A tryptophan lies on the face of a β-sheet in the ribosome silencing factor from Vampirovibrio, with a leucine and a histidine beside it, acidic residues along one side, and aromatic rings from nearby loops and helices around the rim. This surface was the site for an 84-residue helical minibinder. Every structure described here was predicted by computer, and so was every gain or loss of binding; nothing was measured.

The target sequence was: MTQTPQNTMSAFELAVLAANLAEAKKASETLVLDTGKVSYLADYFVICTGDSPAQIRTIADEIDKAFRKHGQVRIGSELDKTYRWCLLDYGDVVIHVMHRNEREFYQLENFWSHANVVAPEKWLNRSLPEAS

The binder started as: MEEIRRLLEGIKEELRIVSRLASSPEAREAYRRALALLDRLEEVAIEQGMPLEEAEALGKEILRAGYHEAVRFAMEEAEERRRQ

Folding the sequences together gives this model.
Amino acid sequence: MTQTPQNTMSAFELAVLAANLAEAKKASETLVLDTGKVSYLADYFVICTGDSPAQIRTIADEIDKAFRKHGQVRIGSELDKTYRWCLLDYGDVVIHVMHRNEREFYQLENFWSHANVVAPEKWLNRSLPEAS
Amino acid sequence: MEEIRRLLEGIKEELRIVSRLASSPEAREAYRRALALLDRLEEVAIEQGMPLEEAEALGKEILRAGYHEAVRFAMEEAEERRRQ
């Protein structure tokens, strides 16, 4: 008996979940990028900004906890050992949680400048399916 | 297989340039070149009998590994800058 619930959330819904969790933890400059047509990596990138290592760790931990609760297995991650930059890779969704200084220096959203930006009204405070 | 090896080495080299993830024109151009090489690698794999789905999965794996390496390198550079 090893049945685990199948993931029922789309890549878009997972990106929305990540974005809202980041905002709940006071992230700033949160972007959801629709990258499926310009990236071979993922369908969505979520990029958000924190102002302290503790905040960045909290955002990353909350996202990972929620994704596992929805049956997502993290297929990779990269962590600055001082928690100024975390990359969480779930396959179809890639999440960057960056300190403001690194965010401004690297400007990852400009690297994906041809991706469509998902407008905030499409993801902010959106309710997510509840487990019955 | 020699053509696939050359394409793999070319992709790796371009992704090393991408490791400078700052929004430099050079990094974005290197990524574009890596994607072109990846498209070619997939074409060659298919021509050599690899099923389409498998060729696409291989390409994704190569690019994912390169992207993770580029980010890791950028993180190391950022740490070095903070130590100045």

In the starting model, the binder's third helix ran across the sheet. Its Tyr67 and Val71 faced the target's Leu87 and His96, with Val71 and Met75 resting against that tryptophan, Trp85. The binder's Arg64, His68 and Arg72 met the target's acidic Asp89 and Glu78, while its first two helices leaned on the target's Tyr40, Phe111 and Trp112. Each round mutated the binder, working from the best design so far.

The first round tried Met75Tyr, which was predicted to impair binding. The methionine, on the third helix, had lain against the target's Glu78, Leu79, Asp80 and Trp85. Tyrosine kept those neighbours and added hydrogen bonds to the backbone of Glu78 and Trp85, though the binder's Leu35 came away from the target's Tyr40. A flexible methionine can mould itself to a shallow surface, and a rigid ring may have fitted only by shifting the binder. Methionine was kept.

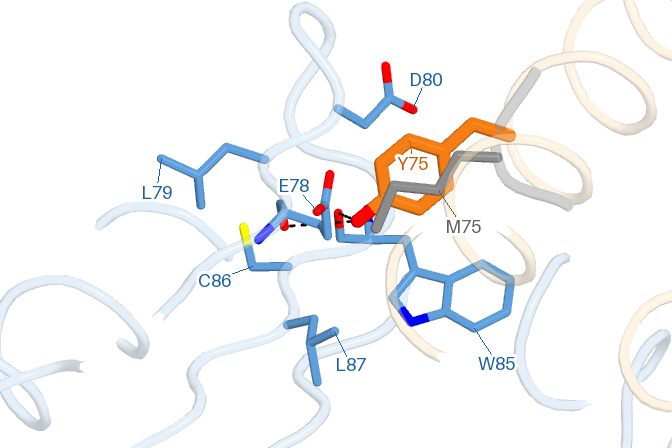
Met75Tyr beside the target's Glu78, Leu79, Asp80 and Trp85, with the old side chain in gray, the new one in orange and target residues in blue. The close-ups each come from a single predicted structure, whose polar contacts are dashed; the text goes by what most predictions agree on, which may be fewer bonds.

With Glu42Gln/Arg72Lys, predicted affinity was essentially unchanged. Position 42, on the second helix, went from having no consistent contact to grazing the target's Tyr40. On the third helix, Arg72 had formed a salt bridge with the target's Glu78, whereas the shorter lysine only brushed it. That salt bridge therefore seemed dispensable, at least with a positive charge still nearby. Neither mutation was adopted.

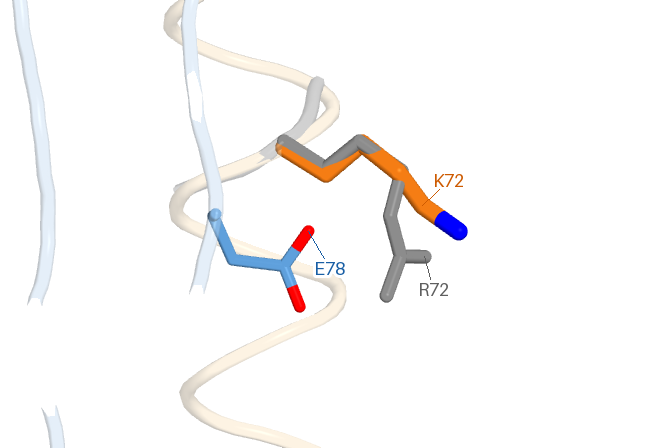
Arg72Lys next to the target's Glu78.

His68Asn came next, and the modelled interaction got weaker. From the middle of the third helix, the histidine had covered the target's strand at Gly76, Ser77 and Glu78, and had hydrogen-bonded to both Glu78 and Asp89. Asparagine held on to Asp89 and touched the target's Leu87 but gave up the rest. The imidazole probably suited this spot because it could both lie flat over the strand and bridge two carboxylates, so it stayed.

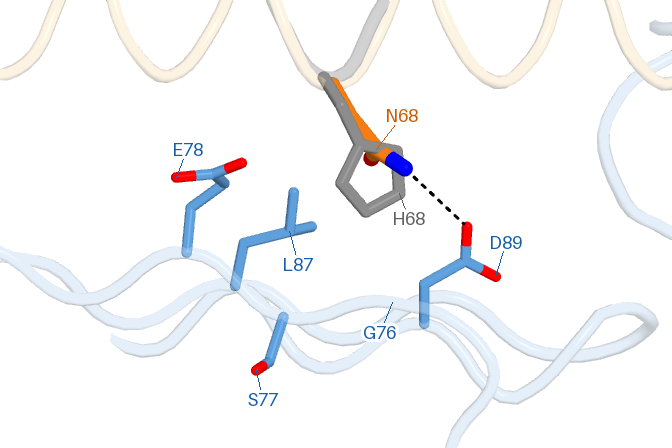
His68Asn among the target's Gly76, Ser77, Glu78, Leu87 and Asp89.

Ser23Val, in the loop between the first two helices, ranked about level with the starting design. The serine had only skimmed the target's Tyr106, Gln107 and Asn110. Valine settled against Tyr106, and the binder's Arg28 picked up a hydrogen bond to the backbone of Asn110. These small additions at the rim apparently counted for little, and valine was not carried forward.

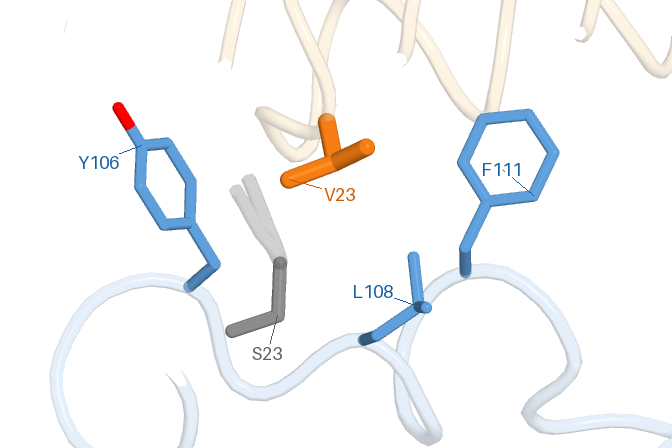
Ser23Val near the target's Tyr106, Leu108 and Phe111, with the old binder superimposed on the new pose.

Val71Ala was predicted to diminish binding severely. The valine sat at the centre of the third helix's contact face, against the target's Trp85, Leu87 and His96. With alanine the binder could not be placed reliably, so there were no new contacts to read. Removing two methyl groups would most likely leave a hollow over the hydrophobic middle of the sheet, and the mutation was discarded.

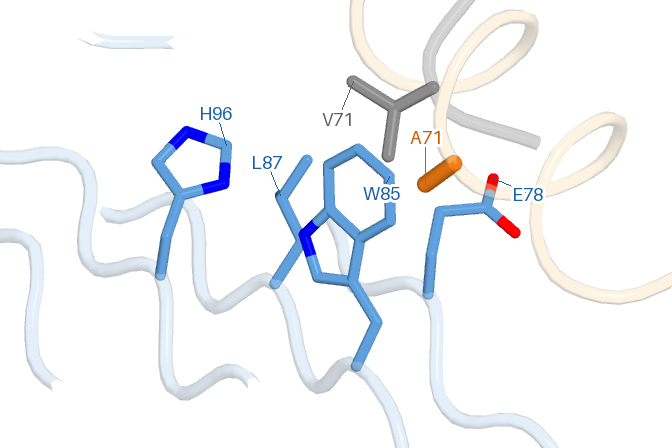
Val71Ala with the target's Trp85, Leu87 and His96.

The same position was then changed by Val71Thr, with no appreciable effect on predicted binding. Threonine has nearly the same branched shape as valine, and it still rested on the target's Trp85 and Leu87, although the contact with His96 lapsed. Taken with the alanine result, this suggested that filling the space mattered more than being entirely nonpolar. With nothing gained, valine remained.

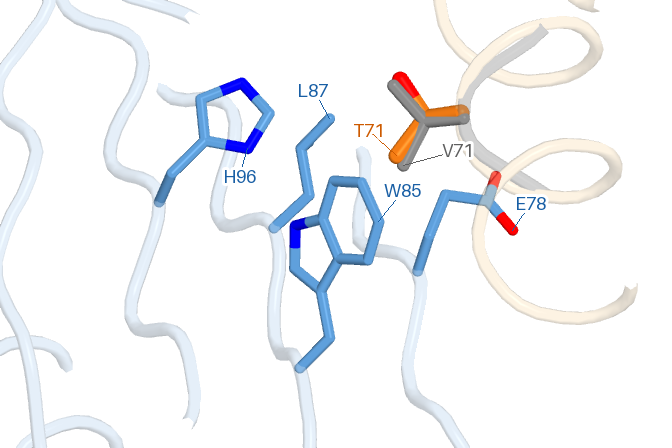
Val71Thr facing the target's Trp85, Leu87 and His96.

After Arg64Ile, predicted affinity was lower. The arginine, earlier on the third helix, had made a salt bridge with the target's Asp89, donated a hydrogen bond to the backbone of Leu41, and laid its chain along Leu41 and Ile75. Isoleucine kept only the Ile75 contact. This spot appeared to need a long side chain whose charged tip could tie the target's loop and sheet together, and arginine was retained.

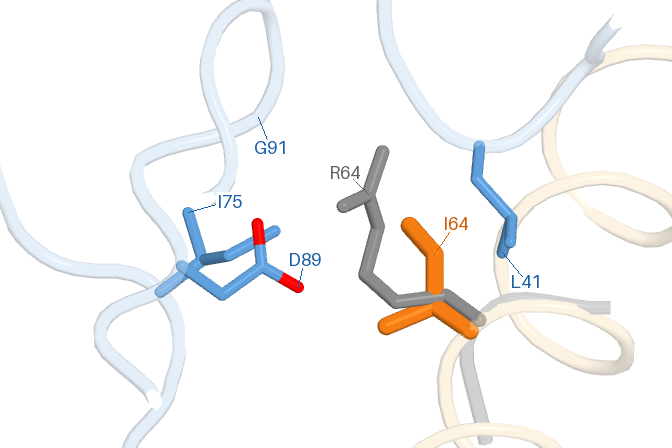
Arg64Ile alongside the target's Leu41, Ile75 and Asp89.

Tyr67Arg/Arg81Leu ranked far lower, and no dependable bound structure emerged. Tyr67 had filled a pocket lined by the target's Leu41, Phe45, Leu87, His96 and Trp112, with a hydrogen bond to His96. Arg81, near the end of the third helix, had leaned on the target's Phe105 and hydrogen-bonded to Tyr106. Burying a charge in a largely hydrophobic pocket would be costly, but leucine also removed a polar anchor, and the two effects could not be separated. Both mutations were dropped.

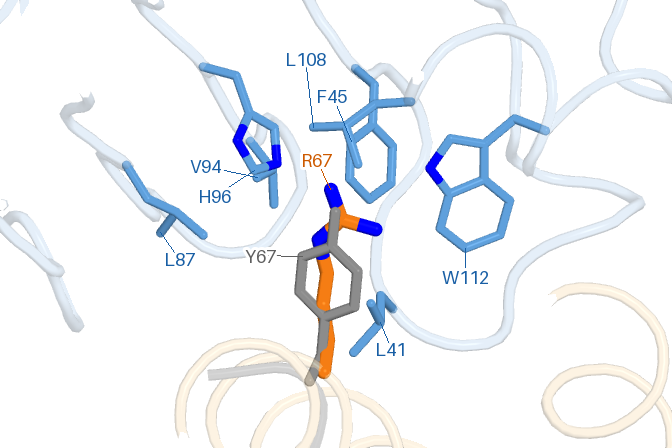
Tyr67Arg near the target's Leu41, Phe45, Leu87, His96 and Trp112, with the variant superimposed on the earlier design's pose.

Leu21Lys left the modelled interaction about as strong as before. Neither side chain at this position, at the end of the first helix, touched the target consistently, which would account for the indifference. The binder's Tyr67 lost contact with the target's Trp112, as it had in other neutral rounds, so that contact seemed marginal. The starting design remained the best so far.

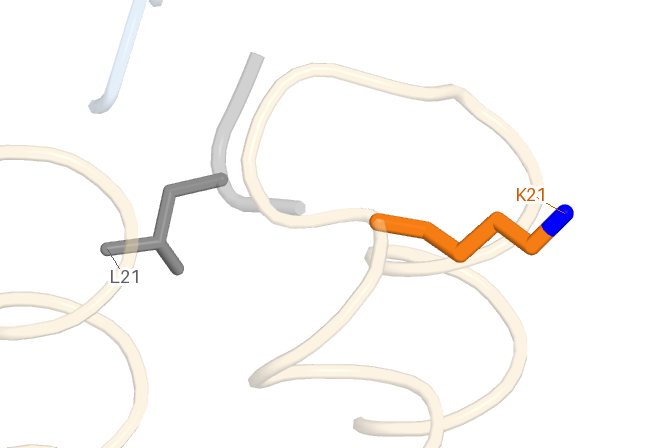
Leu21Lys, with the old binder superimposed on the new pose and no target residue close enough to be drawn.

Arg28Asn/Tyr67Trp was predicted neither to improve nor to impair binding. On the second helix, Arg28 had rested on the target's Phe111, which asparagine only grazed. Tryptophan at 67 kept the target's Leu41 and Trp112 and reached Phe111, but lost Phe45, Leu87 and the hydrogen bond to His96. The binder's Ala22 and Ala27 meanwhile met the target's Phe105 and Phe111. In this pairing, another large aromatic ring seemed able to stand in for tyrosine through different contacts, but the pair was not kept.

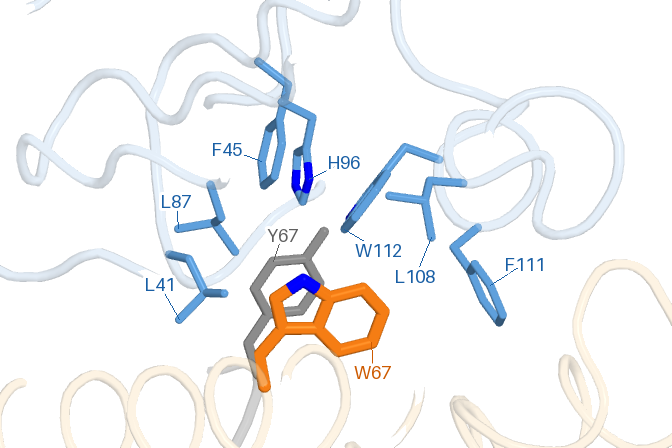
Tyr67Trp amid the target's Leu41, Phe45, His96, Phe111 and Trp112.

Arg20Gln/Arg82Leu was predicted to boost binding. Position 20, on the first helix, had no regular contact before or after. Arg82, at the tip of the third helix, had made salt bridges with the target's Asp80 and Glu102 and a hydrogen bond to Thr82, but it had also sat close to the like charge of the target's Arg84. Leucine simply nestled against Thr82 and Arg84, and the binder's Ala27 and Tyr31 gained contacts with the target's Phe111 and Ser39. Relief of the repulsion may have outweighed the loss of exposed salt bridges, though neither mutation was tested alone. Both were carried forward in the new best design so far.

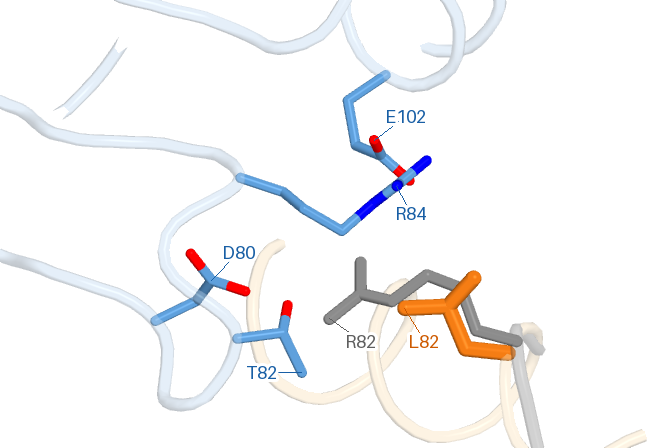
Arg82Leu by the target's Asp80, Thr82, Arg84 and Glu102.

On that background, Ser23Ala/Tyr31Lys sharply lowered predicted affinity and left the binder's position uncertain. In the best design so far, Ser23 had hydrogen-bonded to the backbone of the target's Tyr106. Tyr31, on the second helix, had bonded to the backbone of the target's Ser39 while lying against Phe111 and Trp112. Since valine had earlier been tolerated at 23, exchanging the aromatic ring for a charge was the likelier cause, but this remained an inference. The pair was rejected.

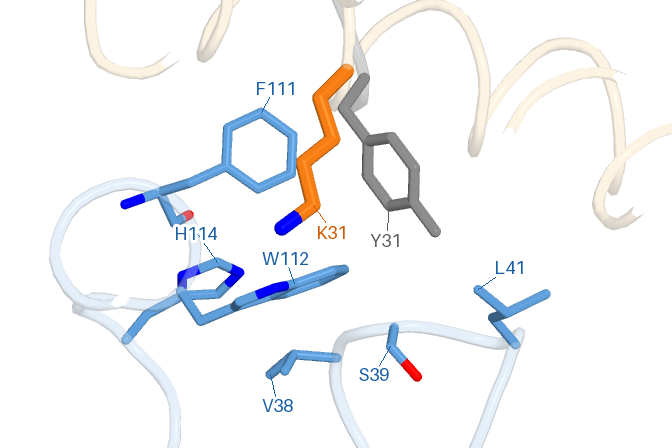
Tyr31Lys near the target's Ser39, Phe111 and Trp112, with the variant superimposed on the earlier design's pose.

Glu42Val/Lys60Trp ranked much lower than the best design so far, again without a trustworthy model of the complex. Glu42 had by now come to touch and hydrogen-bond to the target's Tyr40, and Lys60, on the third helix, lay just within reach of Tyr40 and Leu41. Valine could not make that hydrogen bond, and a bulky tryptophan may have crowded the same loop. Either could have been responsible, and neither was kept.

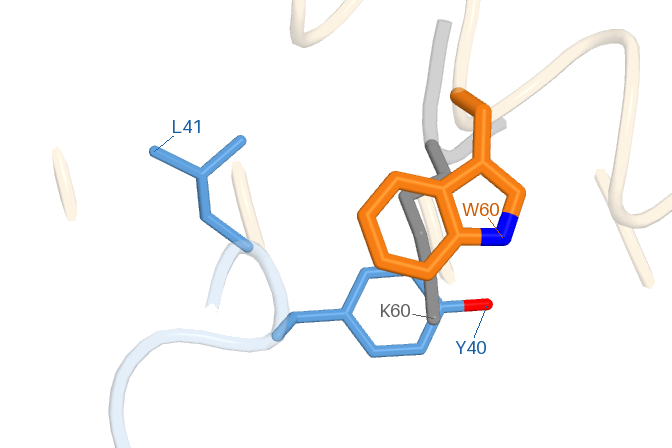
Lys60Trp beside the target's Tyr40 and Leu41, with the variant superimposed on the earlier design's pose.

The modelled interaction got weaker with Arg28Glu/Glu77Asn. Arg28 had lain on the target's Phe111 and hydrogen-bonded to the backbone of Asn110, and glutamate traded both for a hydrogen bond to Ser113. Position 77, on the third helix, only brushed the target's Tyr106 with either side chain. Losing the Phe111 contact had been tolerated in the earlier Arg28Asn pair, so the reversed charge or the mutation at 77 may have mattered more. Both were set aside.

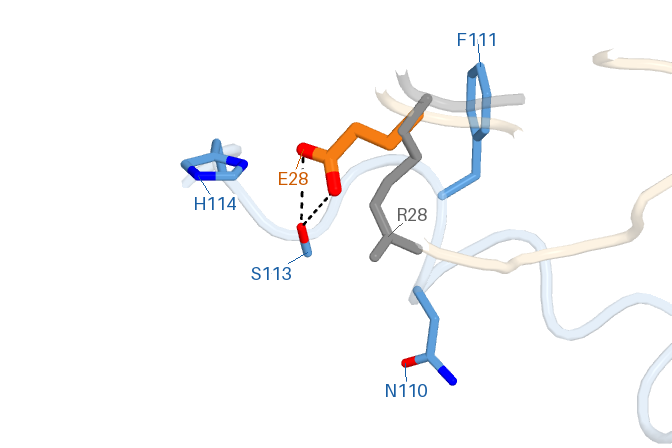
Arg28Glu with the target's Asn110, Phe111 and Ser113.

Glu77Gln/Glu79Asp was predicted to diminish binding. Glutamine at 77 stayed at the fringe of the target's Tyr106. Glu79 had touched the target's Asp80 and Lys81 and hydrogen-bonded to the backbone of Lys81. The shorter aspartate bonded to the target's Thr82 instead, losing that packing while remaining near the like charge of Asp80. The binder's Ser23 and Tyr31 also lost their hydrogen bonds to the target's backbone. Shortening residue 79 was a plausible cause, though not an isolated one, and both glutamates stayed.

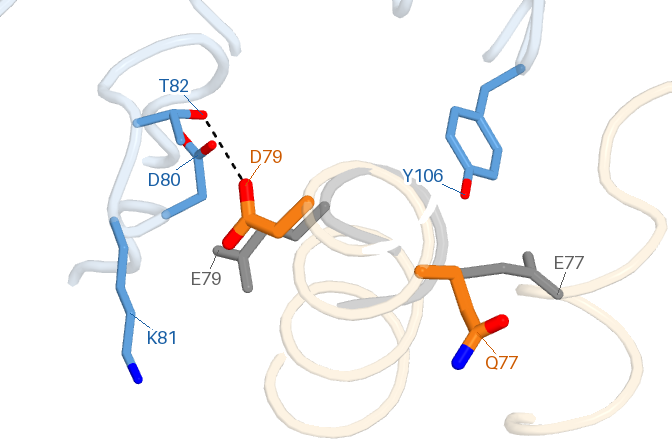
Glu77Gln/Glu79Asp near the target's Asp80, Lys81, Thr82 and Tyr106.

Leu63Arg made the modelled interaction much weaker. The leucine, one helical turn before Tyr67, had covered the target's Tyr40 and Leu41. Arginine kept only Tyr40, and the binder's neighbouring Tyr31 lost its hold on the target's Ser39. A charged group was probably a poor substitute against this hydrophobic loop, so leucine was retained.

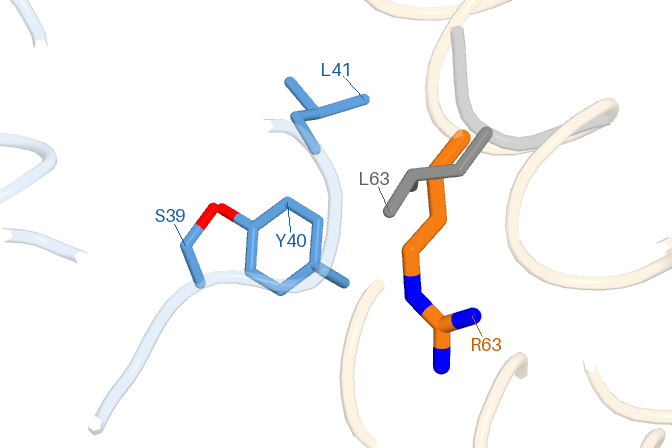
Leu63Arg against the target's Ser39, Tyr40 and Leu41.

With Glu76Lys, predicted affinity was higher. Neither side chain at this third-helix position made a lasting contact, but the first helix sat differently in the new model. The binder's Leu7 and Ile11 now met the target's Tyr40 and its Glu14 hydrogen-bonded to Ser39, while its Val18, Ala22 and Ser23 lost contacts with the target's Phe111 and Tyr106. Reversing a negative charge may have suited a site bordered by the target's Glu78 and Asp80, but the contacts did not show how that led to the shift. Lys76 joined the best design so far.

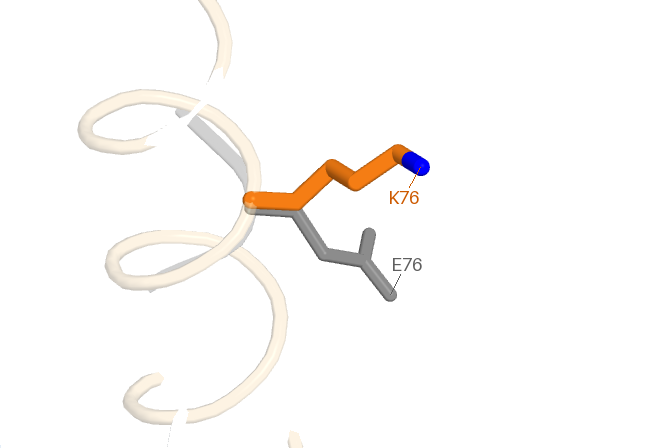
Glu76Lys, with no target residue near enough to be drawn.

Tyr67His was predicted to impair binding badly. Histidine preserved the hydrogen bond to the target's His96 and the contacts with Leu41 and Trp112, but it no longer reached Phe45, and the first helix let go of the target's Ser39 and Tyr40. The tryptophan variant had lost both Phe45 and that hydrogen bond without penalty, so the pocket seemed to need a large hydrophobic ring more than any single contact. Tyrosine stayed.

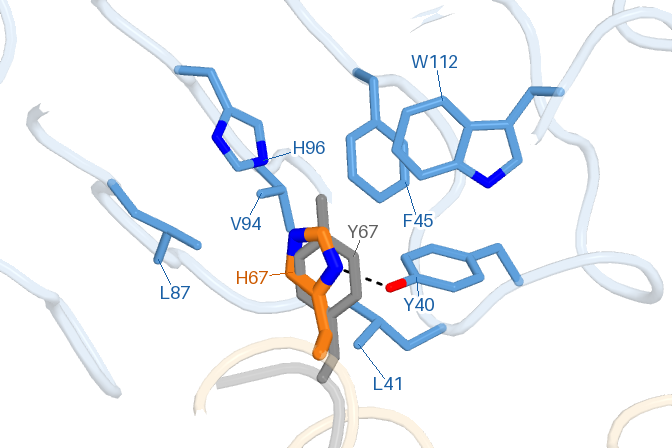
Tyr67His among the target's Leu41, Phe45, His96 and Trp112.

Glu77Asp ranked far lower than the best design so far. Aspartate gained a hydrogen bond to the target's Tyr106, which glutamate had scarcely reached. However, the binder's Leu7, Ile11 and Glu14 lost the target's Tyr40 and Ser39, while its Val18, Arg28 and Tyr31 returned to Phe111. Aspartate is less favourable in a helix and may have disturbed this one, but the local contacts did not explain so large a drop. It was not adopted.

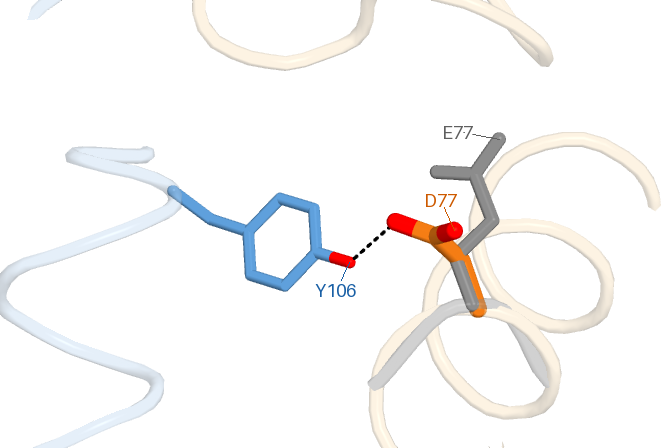
Glu77Asp next to the target's Tyr106.

The best design overall carried Arg20Gln/Glu76Lys/Arg82Leu. It ranked far higher than the start, and its interface was predicted with confidence.

Its sequence was: MEEIRRLLEGIKEELRIVSQLASSPEAREAYRRALALLDRLEEVAIEQGMPLEEAEALGKEILRAGYHEAVRFAMKEAEERLRQ

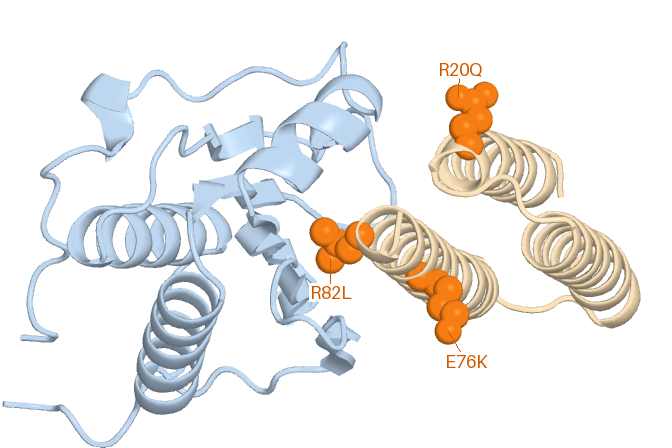
The whole final complex, with the target in pale blue, the binder in pale orange and the side chains that differ from the start as orange spheres.

For this target, the predictions favored a helix laid across the sheet with its central residues intact. On the binder, that meant a large aromatic ring at 67 for the pocket by the target's Leu41 and His96, a valine-sized branched residue at 71 over Trp85 and Leu87, leucine at 63 against Tyr40 and Leu41, and a flexible methionine at 75. The target's acidic edge was best served by a long, basic Arg64 reaching Asp89 and by His68 bridging Glu78 and Asp89. At the periphery, the models favored lysine over glutamate at binder position 76 and, as part of a pair of mutations, leucine at 82 beside the target's Arg84. They argued against shrinking 67, 68 or 71, putting a charge at 63, and shortening Glu77 to aspartate. They also gave no reason to chase extra hydrogen bonds for their own sake, since those gained at 75 and 77 came with weaker predicted binding.